# Antibody mutations against the B12-binding domain of monomethylamine corrinoid protein 1

The target is the B12-binding domain of monomethylamine corrinoid protein 1 from Methanosarcina acetivorans.

Target sequence: TGLAITFVAEGDIHDIGHRLVTTMLGANGFDILDLGTDVLNETVVEEAAKHKGEKVLLVGSALMTTSMLGQKDLMDRLREENLRDSVKCMFGGAPVSSKWIDEIGADATAENAAEAAKVALNIMK

Starting Fv, numbered sequentially along each chain: VH: QVQLVQSGAEVKKPGASVKVSCKASGYTFTNSLINWMRQAPGQGLEWMGWISPKDGETTYADKFQGRVTFTLDTSISTAYMELSRLRSDDTAVYYCARGFSNGPNVIINKWGQGTLVTVSS VL: DVVMTQSPLSLPVTLGQPASISCRSSQSLVDSEGDSLLHWYLQKPGQSPQLLIYLALYQLWGVPDRFSGSGSGTDFTLKISRVEAEDVGVYYCMQSLHSPHTFGQGTKLEIK

The two are predicted to dock like this:
Amino acid sequence: TGLAITFVAEGDIHDIGHRLVTTMLGANGFDILDLGTDVLNETVVEEAAKHKGEKVLLVGSALMTTSMLGQKDLMDRLREENLRDSVKCMFGGAPVSSKWIDEIGADATAENAAEAAKVALNIMK
Amino acid sequence: QVQLVQSGAEVKKPGASVKVSCKASGYTFTNSLINWMRQAPGQGLEWMGWISPKDGETTYADKFQGRVTFTLDTSISTAYMELSRLRSDDTAVYYCARGFSNGPNVIINKWGQGTLVTVSS
Amino acid sequence: DVVMTQSPLSLPVTLGQPASISCRSSQSLVDSEGDSLLHWYLQKPGQSPQLLIYLALYQLWGVPDRFSGSGSGTDFTLKISRVEAEDVGVYYCMQSLHSPHTFGQGTKLEIK
Repeated sequence: TGLAITFVAEGDIHDIGHRLVTTMLGANGFDILDLGTDVLNETVVEEAAKHKGEKVLLVGSALMTTSMLGQKDLMDRLREENLRDSVKCMFGGAPVSSKWIDEIGADATAENAAEAAKVALNIMK
Repeated sequence: QVQLVQSGAEVKKPGASVKVSCKASGYTFTNSLINWMRQAPGQGLEWMGWISPKDGETTYADKFQGRVTFTLDTSISTAYMELSRLRSDDTAVYYCARGFSNGPNVIINKWGQGTLVTVSS
Repeated sequence: DVVMTQSPLSLPVTLGQPASISCRSSQSLVDSEGDSLLHWYLQKPGQSPQLLIYLALYQLWGVPDRFSGSGSGTDFTLKISRVEAEDVGVYYCMQSLHSPHTFGQGTKLEIK
């Protein structure tokens, strides 16, 4: 397992799926740092940096296309700060696809909260 | 892996106190509640309360209020349950457990191995 | 205190046959987000309890697919589609919405 840092993207206040994903990760043994909704990419990067050297999973969700586009910015910022290899990155939400994940260079996506927990456990091995 | 390792079995006389330890590992000790439960021989499970390692806040089930105290030593990631004025019906296996909470969702997902406390005259 | 009532209390089952355990709560277990804070545990002989189903519906990772949970509010069911020898033990439902948190009486599942 490891530390899961969970958040909903900047500009997005919807947290229904986010809360369930966070709960499922915690129930399945992850240590949780829940940043909530409308989270700035800068805040996510700062938190990732604090935990460099630990097993860290970033779990981001977006319900709107505009907030999904910020996921690319987050990946770019992680690379700029030499943090990309320090973390695993999983993104979800209605507009998020496997093609998008590949495009931005993230690690995984899942279609629902239960699958997200299974995927997270697998990629954090 | 999340692990909770408890202290060994105890034999006590009525009127004494017992203190059970619970050492946590595999997660950030301050991120989850420590719950305490007990199970009398051949009986079901009973929740005794919880303590938050983040701020030391406690909740005790009314049945145990005034007899039970939960404490912490965060430097060694260890929680303690002390039960005083023991009676023979306090004979039970005592468990600590990790309680994950996220807003209103509280889930007890990992239990220690249990500590048998026998109270006999 | 919220009373959790399980039925049956003793459940002899033939290997490979289905099993069903009912749990009823004296009060609603639905939280503000619409989830029922009802969880199922198995205590195998000589072991501490282990979580099987959380929030009434969801299997913990690693729990076999033959275990399923259903229900909402006050009326909950744990089903085992095909009982195996390793499923022997005492099953407890537990609510975590109301203080104090309370357990059902337990259902002892045995192979017969």

All structures and outcomes here come from computation, not from experiment.

## VH N102K and G103Q

With VH N102K and G103Q, the modelled interaction is about as strong as at the start. VH Lys102 keeps the asparagine's hydrogen bond to the backbone of target Arg19 and gains a salt bridge to target Asp34, while VH Gln103 only grazes Arg19. Repulsion between lysine and arginine may cancel the gain, as may the lost contacts of VH Tyr27 and Asn31 with target Asp31. The starting design remains the current lead.

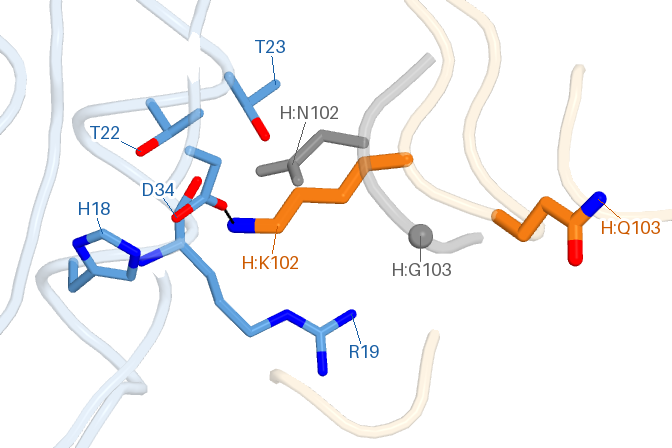
VH N102K and G103Q, old side chains gray and new ones orange, with target His18, Arg19, Thr22, Thr23 and Asp34 in blue. Throughout, dashed lines are the polar contacts of just the one model drawn; the description keeps to bonds found in a majority of the models.

## VH F100I and N102Y

The variant carrying VH F100I and N102Y is far inferior by the score and has no reliable docked structure. In the current lead, VH Phe100 lies against target Thr22, Thr23, Gly26 and Ile32. Isoleucine probably cannot cover this patch as a flat ring does, although the new tyrosine may share the blame.

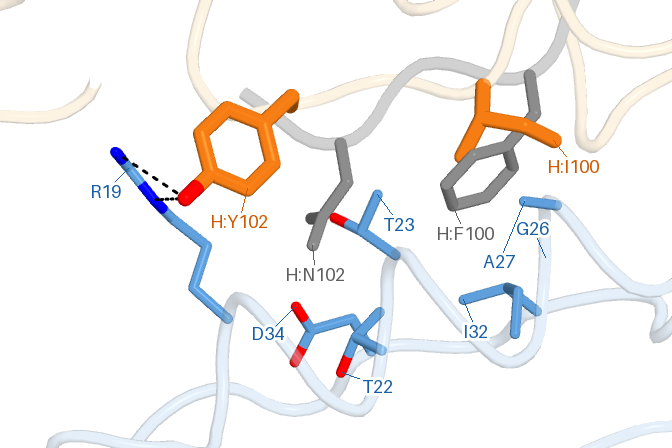
VH F100I and N102Y with target Arg19, Thr22, Thr23, Gly26 and Ile32.

## VH N102P and G103R

VH N102P and G103R leave predicted binding essentially unchanged and are not kept. The hydrogen bond from VH Asn102 gives way to packing: proline rests on target Thr22 and Thr23, and VH Arg103 on target Arg19 and Thr23. The exchange appears even.

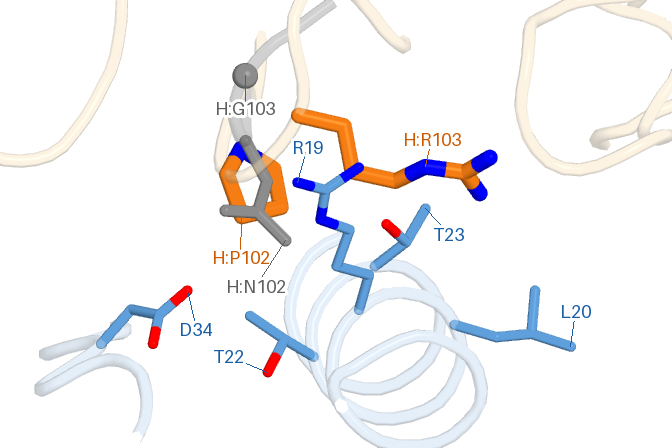
VH N102P and G103R with target Arg19, Thr22 and Thr23.

## VH Y27T and N109I

VH Y27T with N109I is expected to give a much weaker binder, and its placement is uncertain. Threonine removes the ring that lay on target Asp31. Isoleucine lacks the amide with which VH Asn109 can hydrogen-bond to the backbone of target Gly26 and Ala27. Either loss could matter.

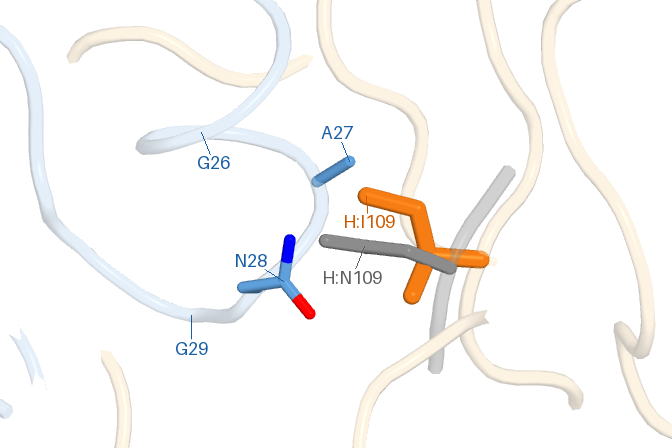
VH N109I with target Gly26, Ala27, Asn28 and Gly29.

## VH K54Y and N102P

With VH K54Y and N102P, the modelled interaction gets much weaker, and no dependable arrangement emerges. Proline at VH 102 is tolerated alongside G103R, so suspicion falls on K54Y or the combination. VH Lys54 has no consistent target contact, however, so the contacts leave this unexplained.

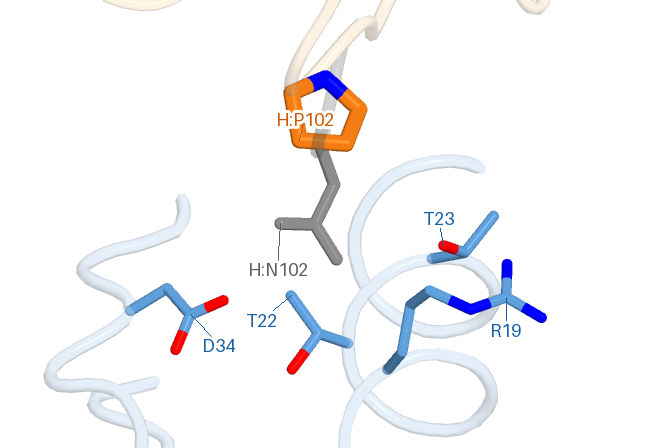
VH N102P with target Arg19, Thr22, Thr23 and Asp34.

## VH T28R and N109H

By the score, VH T28R with N109H is far inferior to the current lead, and the complex cannot be modelled with confidence. VH Thr28 originally hydrogen-bonds to target Asp31, and VH Asn109 to the backbone near a target helix's end. Larger polar groups may miss the geometry these bonds need.

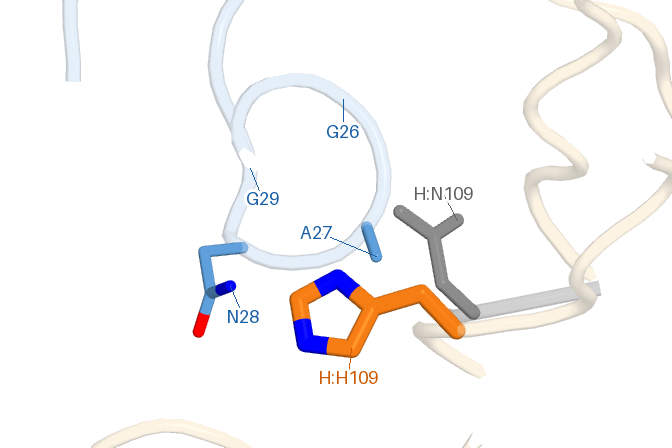
VH N109H with target Gly26, Ala27, Asn28 and Gly29.

## VH T28K and N109Y

A much weaker binder is expected from VH T28K and N109Y, with no trustworthy binding geometry. Lysine could in principle pair with target Asp31, but the variant gives up the same short hydrogen-bonding side chains, and tyrosine may be too bulky beside target Gly26 and Ala27.

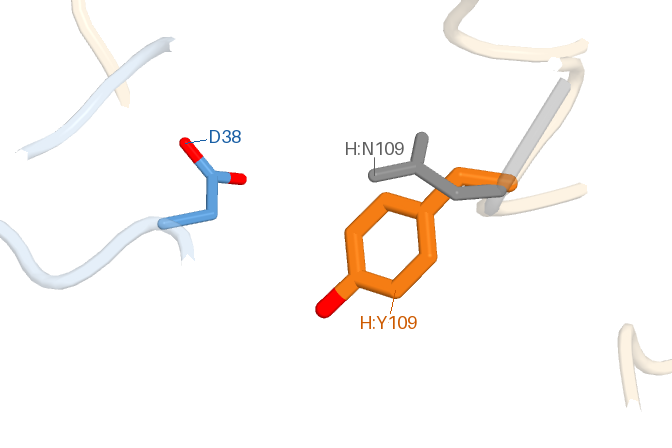
VH N109Y with target Asp38, the old binder superimposed on the new pose.

## VH N102P and G103Q

VH N102P and G103Q score about level with the current lead, which stays. The proline only brushes target Thr23, and the glutamine target Arg19. Since little replaces the hydrogen bond of VH Asn102, that bond seems dispensable.

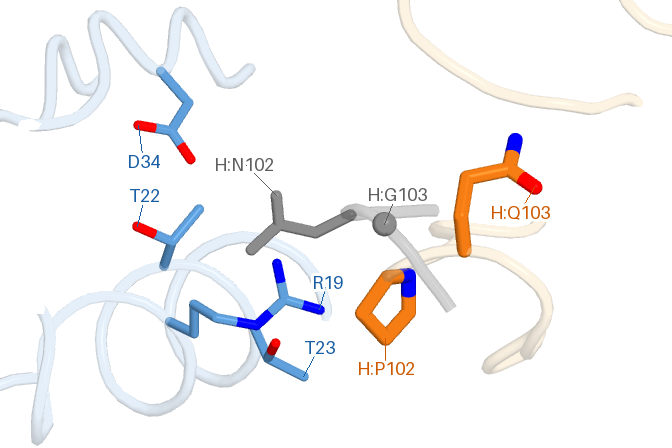
VH N102P and G103Q with target Arg19, Thr22, Thr23 and Asp34.

## VH N31R and N102Q

With VH N31R and N102Q, the modelled interaction gets stronger, and this variant becomes the current lead. VH Gln102, a methylene longer than asparagine, trades the bond to target Arg19 for hydrogen bonds to target Thr23 and Asp34 and packing on Thr22. VH Arg31 loses the asparagine's bond to target Asp31 and merely skims the surface. The contacts suggest glutamine helps, but neither mutation is tested alone.

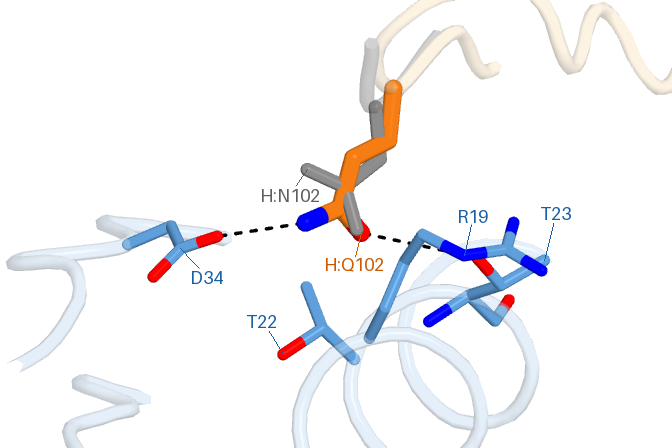
VH N102Q with target Arg19, Thr22, Thr23 and Asp34.

## VH L33V and VL L37W

Adding VH L33V and VL L37W gives a variant far superior by the score, and both are carried forward. Neither old leucine nor the new valine contacts the target consistently, and VL Trp37 only grazes target Arg19 and Thr23. Elsewhere, VH Arg31 settles onto target Leu3 and Asp31 and bonds to His51, while VH Arg98 loses its bonds to the target backbone and VH Gln102 its packing. The loops may be better supported, but direct contacts do not explain so large a gain.

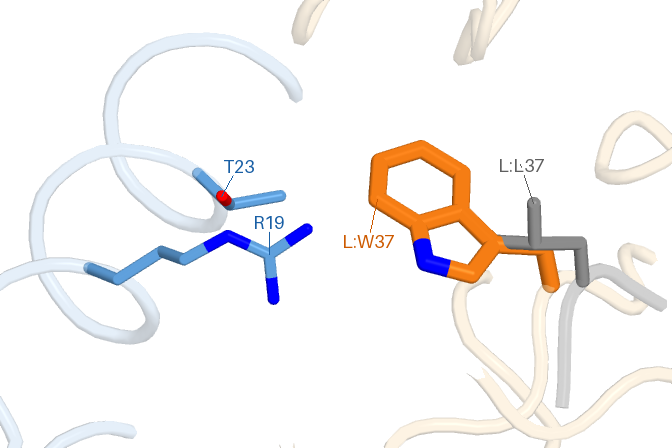
VL L37W with target Arg19 and Thr23.

## VL D31E and Y54D

VL D31E and Y54D make the modelled interaction much weaker, leaving the docking unresolved. In the current lead, VL Asp31 forms a salt bridge with target Arg19, while framework VL Tyr54 covers target Met24 and Ala27 and hydrogen-bonds to Asn28. Glutamate preserves the first residue's charge, so a carboxylate facing the nonpolar patch is the likelier problem.

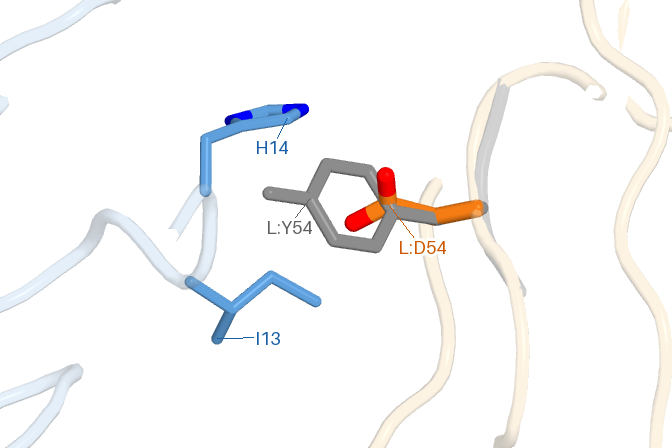
VL Y54D with target Ile13 and His14, the old binder superimposed on the new pose.

## VH F100I and VL Y54F

The variant with VH F100I and VL Y54F is expected to be a much weaker binder. VH Ile100 reaches only target Gly26, giving up Thr22, Thr23 and Ile32. VL Phe54 keeps its packing but lacks the hydroxyl that bonded to target Asn28. VH Arg31 also loses contacts, and gains elsewhere apparently do not compensate. Ring coverage, the hydroxyl or both seem important.

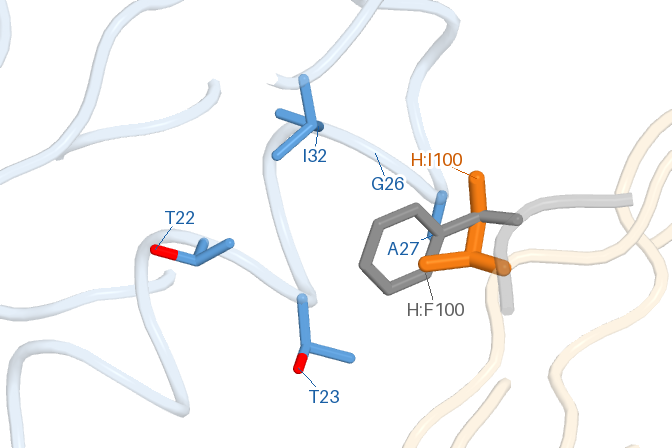
VH F100I with target Thr22, Thr23, Gly26 and Ile32.

## VH R31L and VL W61S

VH R31L with VL W61S is superior by the score and becomes the current lead. VH Leu31 still lies against target Asp31, without arginine's salt bridges to target Asp31 and Glu54 or its bond to His51. VL Ser61 retains a backbone hydrogen bond to target Asn28 but loses tryptophan's contact with target Leu121. These losses do not explain the improvement; perhaps the larger side chains cost more to immobilize than they return.

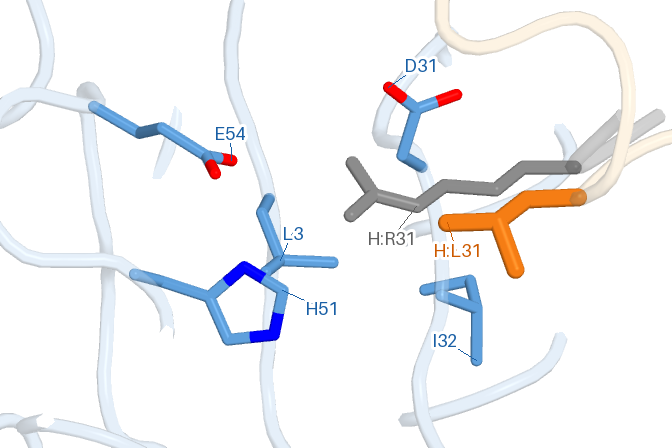
VH R31L with target Leu3, Asp31, His51 and Glu54.

## VH Q102D and N109Q

After VH Q102D and N109Q, the modelled interaction gets much weaker and no credible complex forms. In the current lead, VH Gln102 bonds to and rests on target Arg19. Aspartate offers a complementary charge but less reach, while the longer amide at VH 109 may overshoot the backbone of target Gly26 and Ala27.

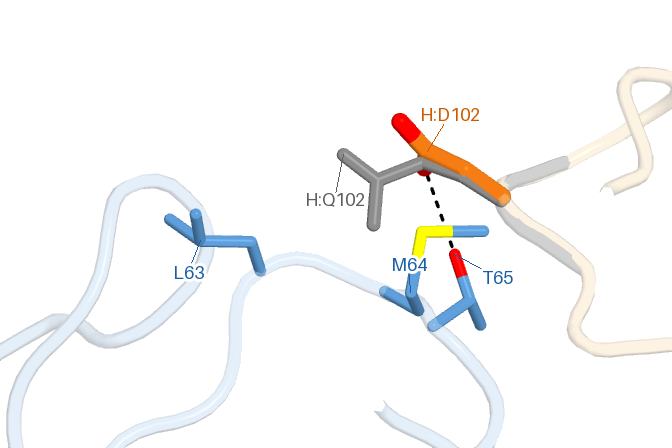
VH Q102D with target Leu63, Met64 and Thr65, the old binder superimposed on the new pose.

## VH T28Y and R98N

VH T28Y with R98N proves far inferior by the score. VH Tyr28 keeps the backbone bond to target Asp31, trading threonine's side-chain bond for packing on target Leu3 and Asp31 and a bond to Glu54. VH Asn98 loses arginine's salt bridge to target Asp31 and its hold on target Gly29. Losing that long, charged anchor plausibly outweighs the new contacts.

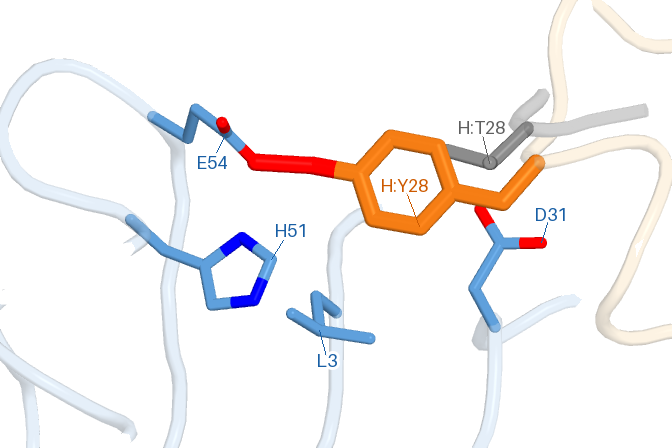
VH T28Y with target Leu3, Asp31, His51 and Glu54.

## VL D35V and L60T

VL D35V and L60T make little difference to predicted binding and are not adopted. Valine loses a marginal contact with target Leu20, and threonine only skims target Asn28, where leucine packed. Both positions appear fairly tolerant.

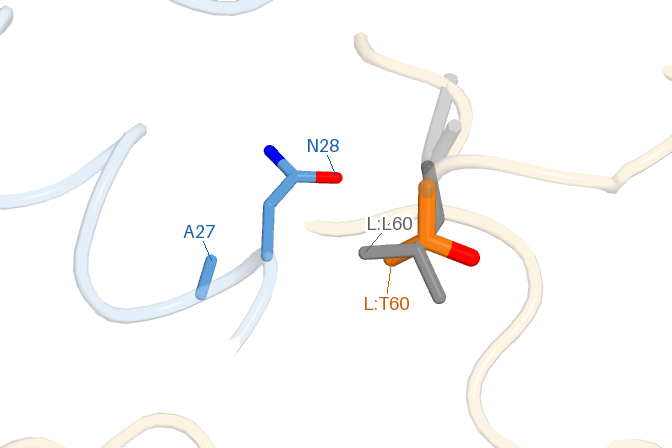
VL L60T with target Ala27 and Asn28.

## The resulting design

The best design carries VH N31L (by way of arginine), L33V and N102Q, with VL L37W and W61S. It has a confidently modelled interface and is expected to be a much stronger binder than the start.

Final sequence: VH: QVQLVQSGAEVKKPGASVKVSCKASGYTFTLSVINWMRQAPGQGLEWMGWISPKDGETTYADKFQGRVTFTLDTSISTAYMELSRLRSDDTAVYYCARGFSQGPNVIINKWGQGTLVTVSS VL: DVVMTQSPLSLPVTLGQPASISCRSSQSLVDSEGDSWLHWYLQKPGQSPQLLIYLALYQLSGVPDRFSGSGSGTDFTLKISRVEAEDVGVYYCMQSLHSPHTFGQGTKLEIK

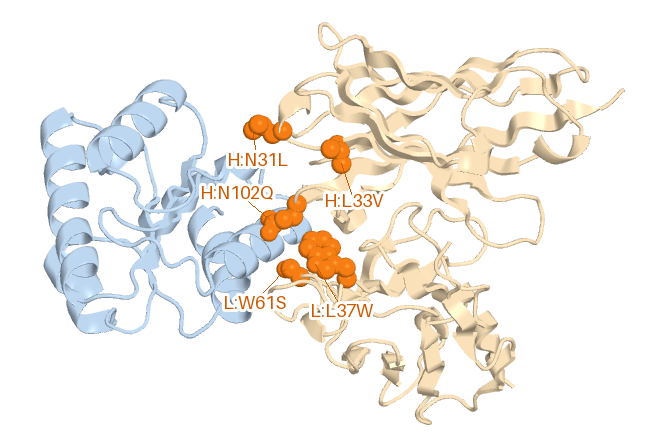
The whole final complex, target pale blue and binder pale orange, with side chains that differ from the start as orange spheres.

## What the predictions favor

The predictions favor aromatic cover of the target helix spanning Arg19 to Asn28. VH Phe100 lies over target Thr22, Thr23 and Gly26, while VL Tyr54 and Tyr58 cover target Met24, with Tyr54 also bonding to target Asn28. VH Ile107 adds nonpolar packing on target Ala27.

Around this core, they favor well-fitted polar groups: VH Asn109 for the helix-end backbone, VH Thr28 and Arg98 for target Asp31, and VH Gln102 and VL Glu33 for target Arg19. VH Val33 with VL Trp37, and VH Leu31 with VL Ser61, help as pairs for reasons the contacts leave open.

The predictions argue against replacing VH Phe100, Asn109, Arg98 or Thr28, or VL Tyr54, even conservatively. Every variant altering one fares far worse, although each carries a second mutation that may contribute.